Biochemist: The target is S-adenosylmethionine decarboxylase proenzyme: MTNALGRHVLLEFYGCPPETLTSTDYVEDVLVGAARVSNAHIVNHLFHQFLPYGVSGVVVIEESHYTIHTWPEHGYAAIDLFTCSDDVDVEVAIQYLKDHFKPSKIEKVEVDRGVNFKLEAV

The starting minibinder is: GLSEEERLEELMRRNFELRDEAYREARREGPVNSPEFQAGMRRYMRRFDEGLEEIVAALRRRAAARRAS

Predicted starting complex, target first:
């Protein structure tokens, strides 16, 4: 049994303007911004441009991490928001990401992590 | 061998590949957000987490080292 309860939200952003997904600096600014507005405390981050022109990034927060991978040629971003803290407002982060990557269609999946520990008795 | 930066880059790429595989596999089991999809995602997320854990640990170590210097 893991000792942390967490909330893990997976976002599939479709129809993003390619220019919002191409620049490593912009993608970093947006994901870092999402962490800040959601009340997450950033520990470190790493962003890398891979060929031909997608971006991958991780923002490590005290409460866990946010990740992103982009495919500008498809207008697609795969985003993971994982946190173990109720103080982090994931819905604010999601809205910030929507405002700055401007998807025309979103799939949002919340995957429960450890929320069903309550009945593992002797 | 690979520099630390090259290794972290490879782990980031591999992590997304695992996520993409998990998402596609779960989609084959049911529509997004169906019970079957959710169960599929839980089964696959464990593989995904293993790859990301190394990246996150490395980044936490770097932050700690900077504070100590």
């Amino acid at each position: 049994m893991t000792n942390a309860l967490g909330r893990h939200v997976l976002l599939e952003f479709y129809g993003c303007p390619p220019e919002t997904l191409t620049s490593t600096d912009y993608v970093e600014d947006v994901l870092v911004g999402a962490a800040r507005v959601s009340n997450a405390h950033i520990v470190n981050h790493l962003f890398h441009q891979f060929l031909p022109y997608g971006v991958s990034g991780v923002v490590v927060i005290e409460e866990s991490h946010y990740t992103i991978h982009t495919w500008p040629e498809h207008g697609y971003a795969a985003i993971d928001l994982f946190t173990c803290s109720d103080d982090v407002d994931v819905e604010v982060a999601i809205q910030y990401l929507k405002d700055h990557f401007k998807p025309s269609k979103i799939e949002k999946v919340e995957v429960d992590r450890g929320v069903n520990f309550k009945l593992e008795a002797v | 061998g690979l520099s630390e930066e090259e290794r972290l880059e490879e782990l980031m790429r591999r992590n997304f590949e695992l996520r993409d595989e998990a998402y596609r596999e779960a989609r084959r089991e049911g529509p997004v957000n169906s019970p079957e999809f959710q169960a599929g995602m839980r089964r696959y997320m464990r593989r995904f987490d293993e790859g990301l854990e190394e990246i996150v640990a490395a980044l936490r170590r770097r932050a700690a080292a900077r504070r100590a210097s």

All the structures and effects we discuss are computed predictions, untested by experiment.

What does M12Y+R19Y do?

Structural biologist: It is predicted to diminish binding greatly. In the binder's first helix, Tyr12 keeps methionine's contact with target Leu46 and adds hydrogen bonds to the target backbone. Tyr19, however, gives up arginine's salt bridges to target Glu12 and Asp80, and the binder shifts. Lost charge pairing is a plausible cause, though either substitution could contribute.

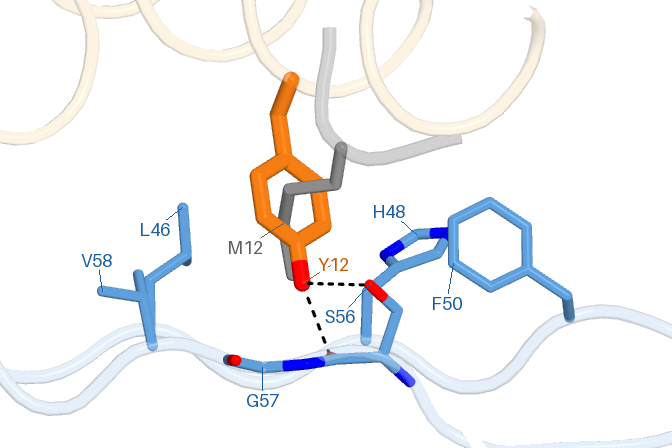
M12Y near target Leu46, Ser56 and Gly57, with the old side chain gray, the new one orange and target residues blue. Each close-up shows one of several predicted models, with close polar atoms joined by dashes; a bond that most other predictions lack is treated as absent in the text.

Biochemist: How about M12L+L59V?

Structural biologist: Predicted binding is essentially unchanged, so the parent sequence stays. Leu12 still meets target Leu46 and Ser56, while Val59, in the second helix, retains leucine's contacts with target Asn44, Leu46 and Val60. Both positions seem to tolerate a similar nonpolar side chain.

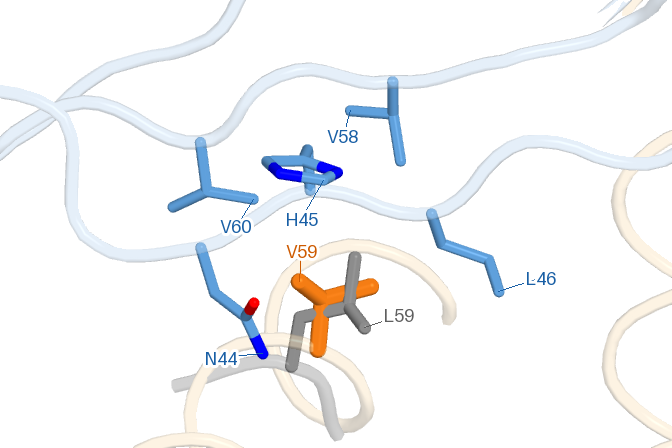
L59V beside target Asn44, Leu46 and Val60.

Biochemist: And E9I+F48Y?

Structural biologist: This mutant is far superior by the score and becomes the parent sequence. In the second helix, Phe48 lies against target Asp80, whereas Tyr48 hydrogen-bonds to target Thr67 and His69. In the first, Ile9 trades glutamate's hydrogen bond to target His48 for nonpolar contact with that residue and nearby Phe50. The added hydroxyl appears to suit a polar patch on the target's sheet, but I cannot divide the credit.

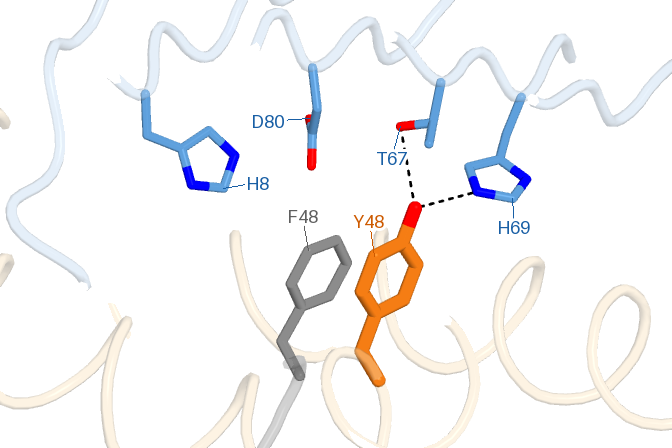
F48Y with target Thr67, His69 and Asp80.

Biochemist: What happens with R19V+I55T?

Structural biologist: The pair is predicted to diminish binding sharply. Short, neutral Val19 touches target His69 and Trp71 but cannot replace the salt bridges to Glu12 and Asp80. Binder position 55 only grazes target Val58 as either residue, so I mainly suspect the missing arginine.

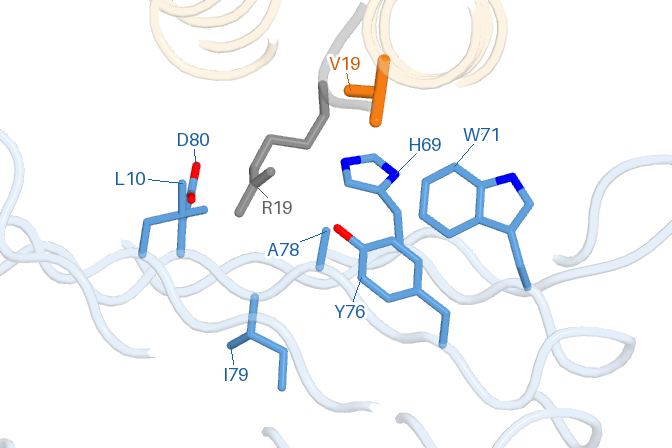
R19V among target His69, Trp71 and Asp80.

Biochemist: What about R42K+R60L?

Structural biologist: By the score, it is much inferior. Both sit in the second helix. Lys42 loses only a faint contact with target Asp112. Leu60 stays against target Val60 but lacks arginine's hydrogen bonds to the backbone of target Ile61 and Ser64. A hydrocarbon side chain cannot supply those, which may explain the drop.

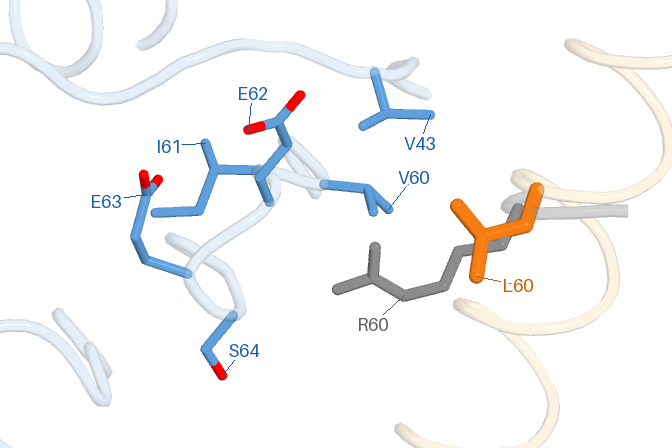
R60L near target Val60, Ile61 and Ser64.

Biochemist: How does E17D+L59K fare?

Structural biologist: It is far inferior by the score, and the binder cannot be placed reliably. In the parent sequence, Glu17 just brushes target Tyr53, while Leu59 rests against target Leu46 and Val60. A charge would probably be unwelcome on that nonpolar patch, but there are no dependable new contacts to confirm it.

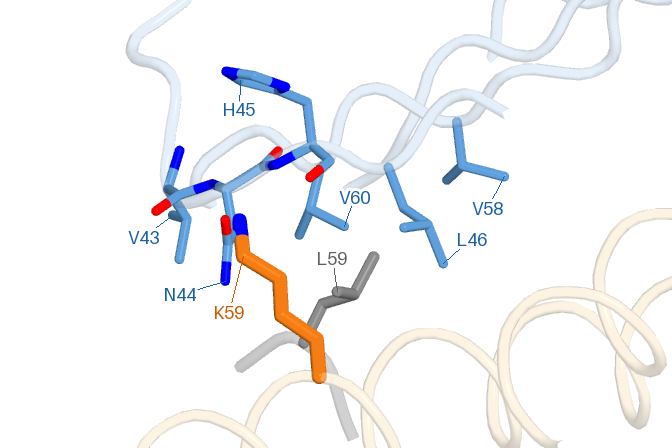
L59K laid onto the parent sequence's pose, near target Asn44, Leu46 and Val60.

Biochemist: And L8D+L52E?

Structural biologist: These are predicted to diminish binding substantially. Binder Leu8 covers target Leu46, and binder Leu52, in the second helix, lies across target Val58, His65 and Thr67. Their acidic replacements hardly engage those surfaces, presumably because carboxylates prefer water. Binder Tyr48 also loses its hydrogen bond to target His69, though it gains one to Asp80.

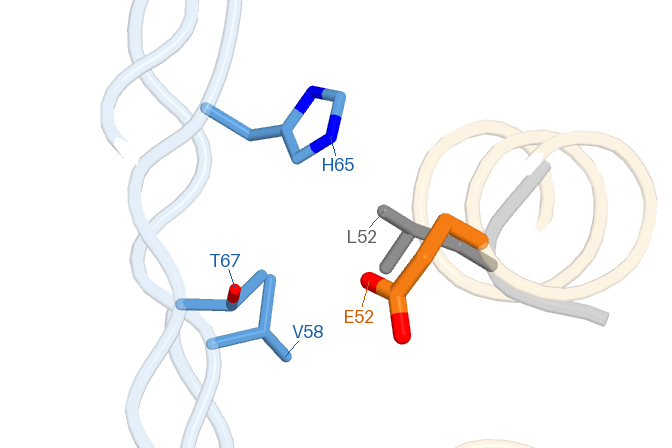
L52E beside target Val58, His65 and Thr67.

Biochemist: What comes of F16W+Q38L?

Structural biologist: It is about level by the score and is not kept. Trp16, in the first helix, meets target His69 and Trp71 as phenylalanine does. Leu38, in the second, loses glutamine's hydrogen bonds to the backbone of target Glu110 and Asp112. Either those matter little or other changes compensate.

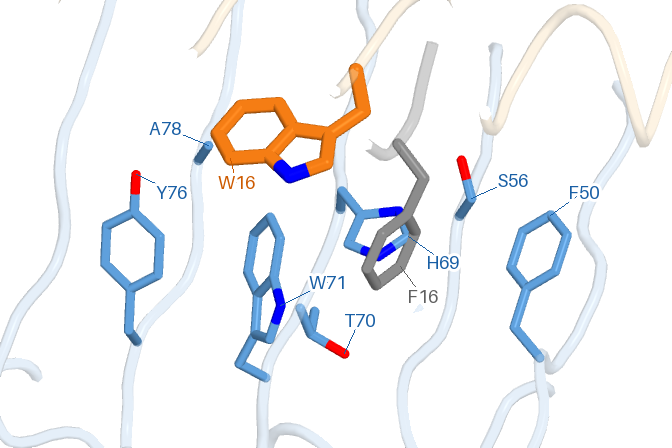
F16W among target His69, Trp71 and Ala78.

Biochemist: How about V56N+A63H?

Structural biologist: That mutant is markedly inferior by the score. Along the second helix, Asn56 replaces valine's nonpolar contact with target His65 by a hydrogen bond, and His63 adds one to the backbone of target Val43, which alanine simply touches. These contacts do not readily explain the loss. Perhaps the new bonds fail to repay the cost of removing water from polar groups.

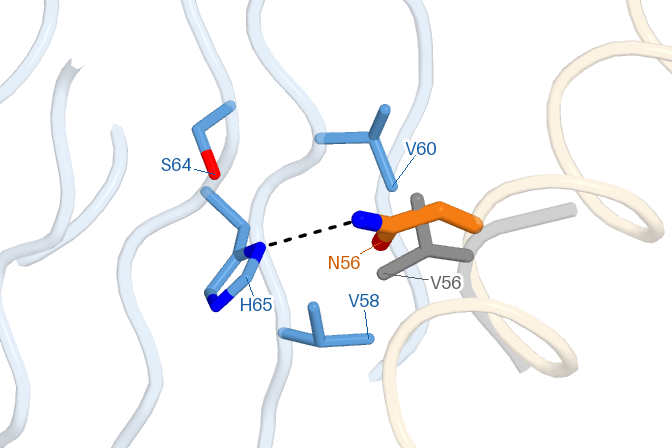
V56N next to target Val60 and His65.

Biochemist: What does D20P+Q38K do?

Structural biologist: It is predicted to boost binding, and both substitutions join the parent sequence. Pro20, in the first helix, rests on target Trp71 as aspartate does, but without a charge against the ring. Lys38 keeps the hydrogen bond to target Glu110's backbone, loses that to Asp112, and lies along Val109 as well as Val111. Binder Asn33 also gains a hydrogen bond to the target backbone. Better nonpolar contact at either substituted position could be responsible.

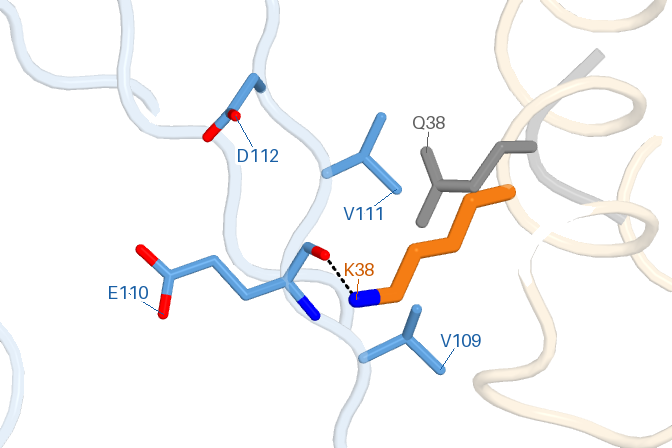
Q38K alongside target Val109, Glu110 and Val111.

Biochemist: And P20K+M45A?

Structural biologist: This one is inferior by the score. Lys20 largely loses proline's contact with target Trp71. In the second helix, Ala45 exchanges methionine's light contacts with target His8 and Asp80 for a marginal one with Arg113. Both changes may leave a looser fit.

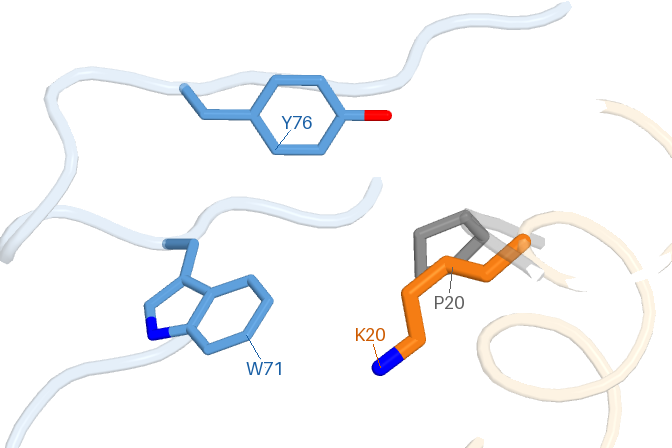
P20K near target Trp71 and Tyr76.

Biochemist: What about R13Q+Y48F?

Structural biologist: It is predicted to diminish binding strongly. Gln13, in the first helix, preserves arginine's contact with target Phe50. Phe48 loses the hydrogen bonds to target Thr67 and His69 and finds no stable partner. Together with the earlier gain, that points to the tyrosine hydroxyl, although neither mutant changes it alone.

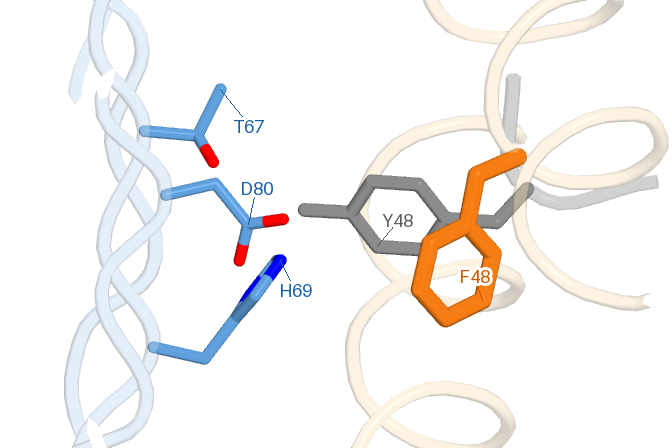
Y48F with target Thr67, His69 and Asp80.

Biochemist: How does R19W+N33M turn out?

Structural biologist: Far inferior by the score, with no trustworthy arrangement of the complex. Tryptophan cannot reproduce binder Arg19's salt bridges, and methionine removes the amide from Asn33, a binder loop residue that hydrogen-bonds to target Lys108's backbone. I can reason only from the old contacts, but every mutant replacing Arg19 has fared badly.

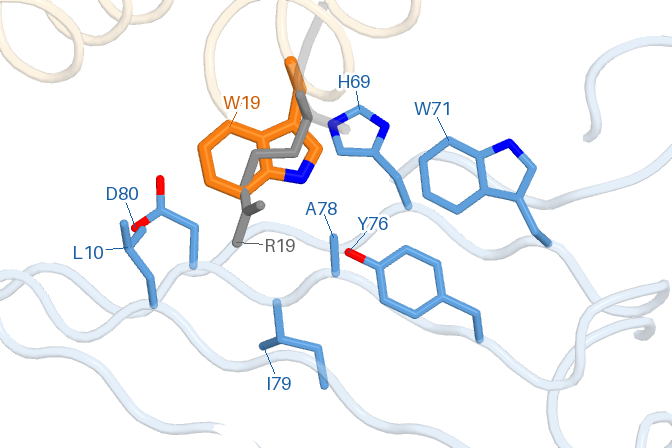
R19W among target His69, Ala78 and Asp80.

Biochemist: And L8Y+R42M?

Structural biologist: Together they are predicted to diminish binding greatly. Tyr8 makes only glancing contact with target Leu46, perhaps because its ring fits less well than leucine. Met42 still touches target Val111 but loses the hydrogen bond that arginine makes to target Asp112's backbone in this parent sequence. Either loss could matter.

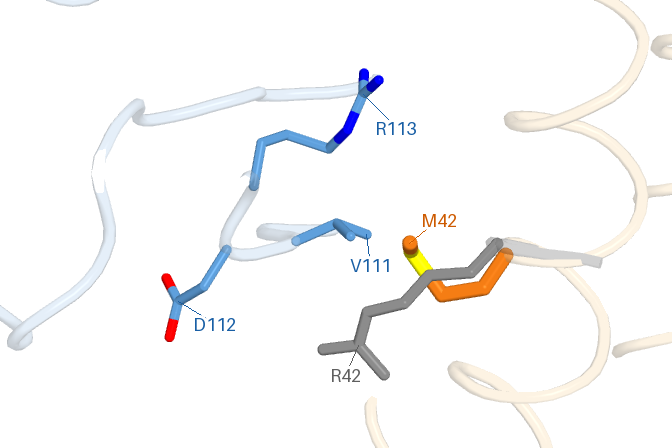
R42M beside target Val111 and Asp112.

Biochemist: What happens with L8M+N33D?

Structural biologist: Predicted binding hardly moves, and the parent sequence stays. Flexible, nonpolar Met8 preserves the contact with target Leu46. Asp33 loses asparagine's hydrogen bond and only skims target Lys108 and Val109, suggesting that this loop contact is dispensable.

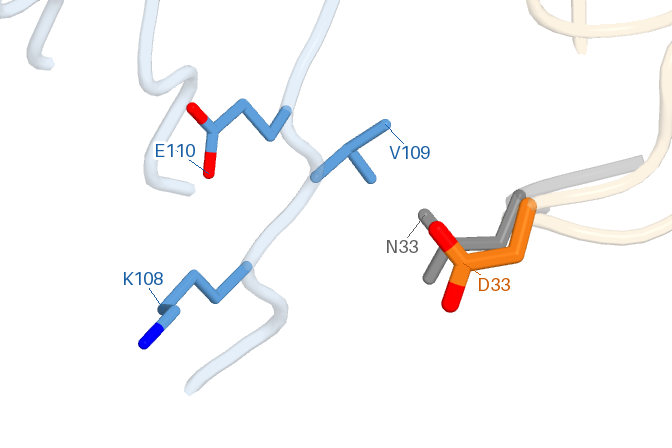
N33D near target Lys108 and Val109.

Biochemist: How about R27F+L52E?

Structural biologist: The mutant is inferior by the score. In the first helix, Phe27 loses arginine's weak contacts with target Tyr14 and Glu107. Glu52 hydrogen-bonds to target Thr67 but gives up leucine's contact with Val58, and binder Tyr48 loses its own bond to that threonine. Glutamate may be competing with the tyrosine here while offering less nonpolar surface.

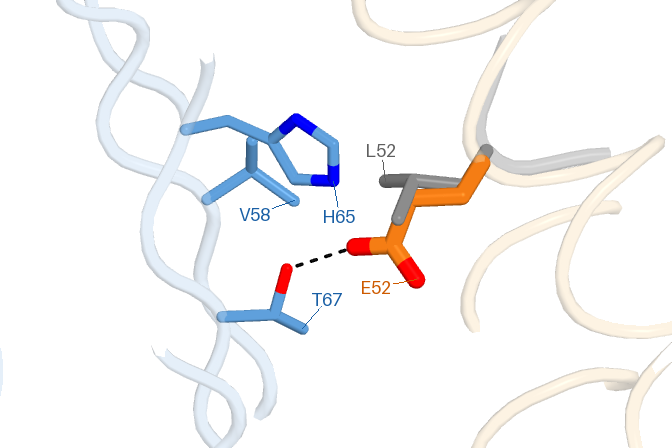
L52E with target Val58, His65 and Thr67.

Biochemist: Which design comes out best overall?

Structural biologist: The one carrying E9I+D20P+Q38K+F48Y, which is far superior to the start by the score and has a confidently predicted interface: GLSEEERLIELMRRNFELRPEAYREARREGPVNSPEFKAGMRRYMRRYDEGLEEIVAALRRRAAARRAS

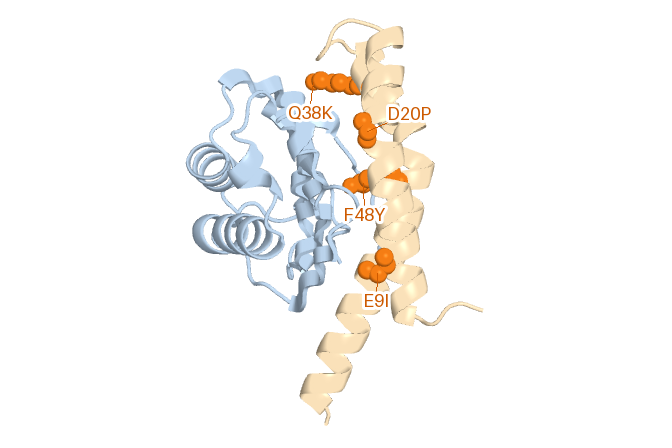
The final complex, with the target pale blue, the binder pale orange and side chains that differ from the start as orange spheres.

Biochemist: So what does this target want from a binder?

Structural biologist: The predictions favor two helices lying across its sheet with well-placed polar anchors: Arg19 to pair with target Glu12 and Asp80, and Tyr48 to hydrogen-bond to target Thr67 and His69. Binder Lys38, Arg42 and Arg60 offer long side chains that lie against target valines while their residues hydrogen-bond to the target backbone.

Around these, the predictions favor nonpolar binder residues: leucine or methionine at 8 and 12 and leucine or valine at 59 around target Leu46, Ile9 against target His48, and Leu52 and Val56 by target His65. An aromatic residue at 16 and proline at 20 suit target Trp71.

They disfavor replacing Arg19, removing Tyr48's hydroxyl, or putting charged or polar groups at binder positions 8, 52, 56 and 59, even where a new hydrogen bond forms. Since the substitutions come in pairs, each single-position preference remains an inference.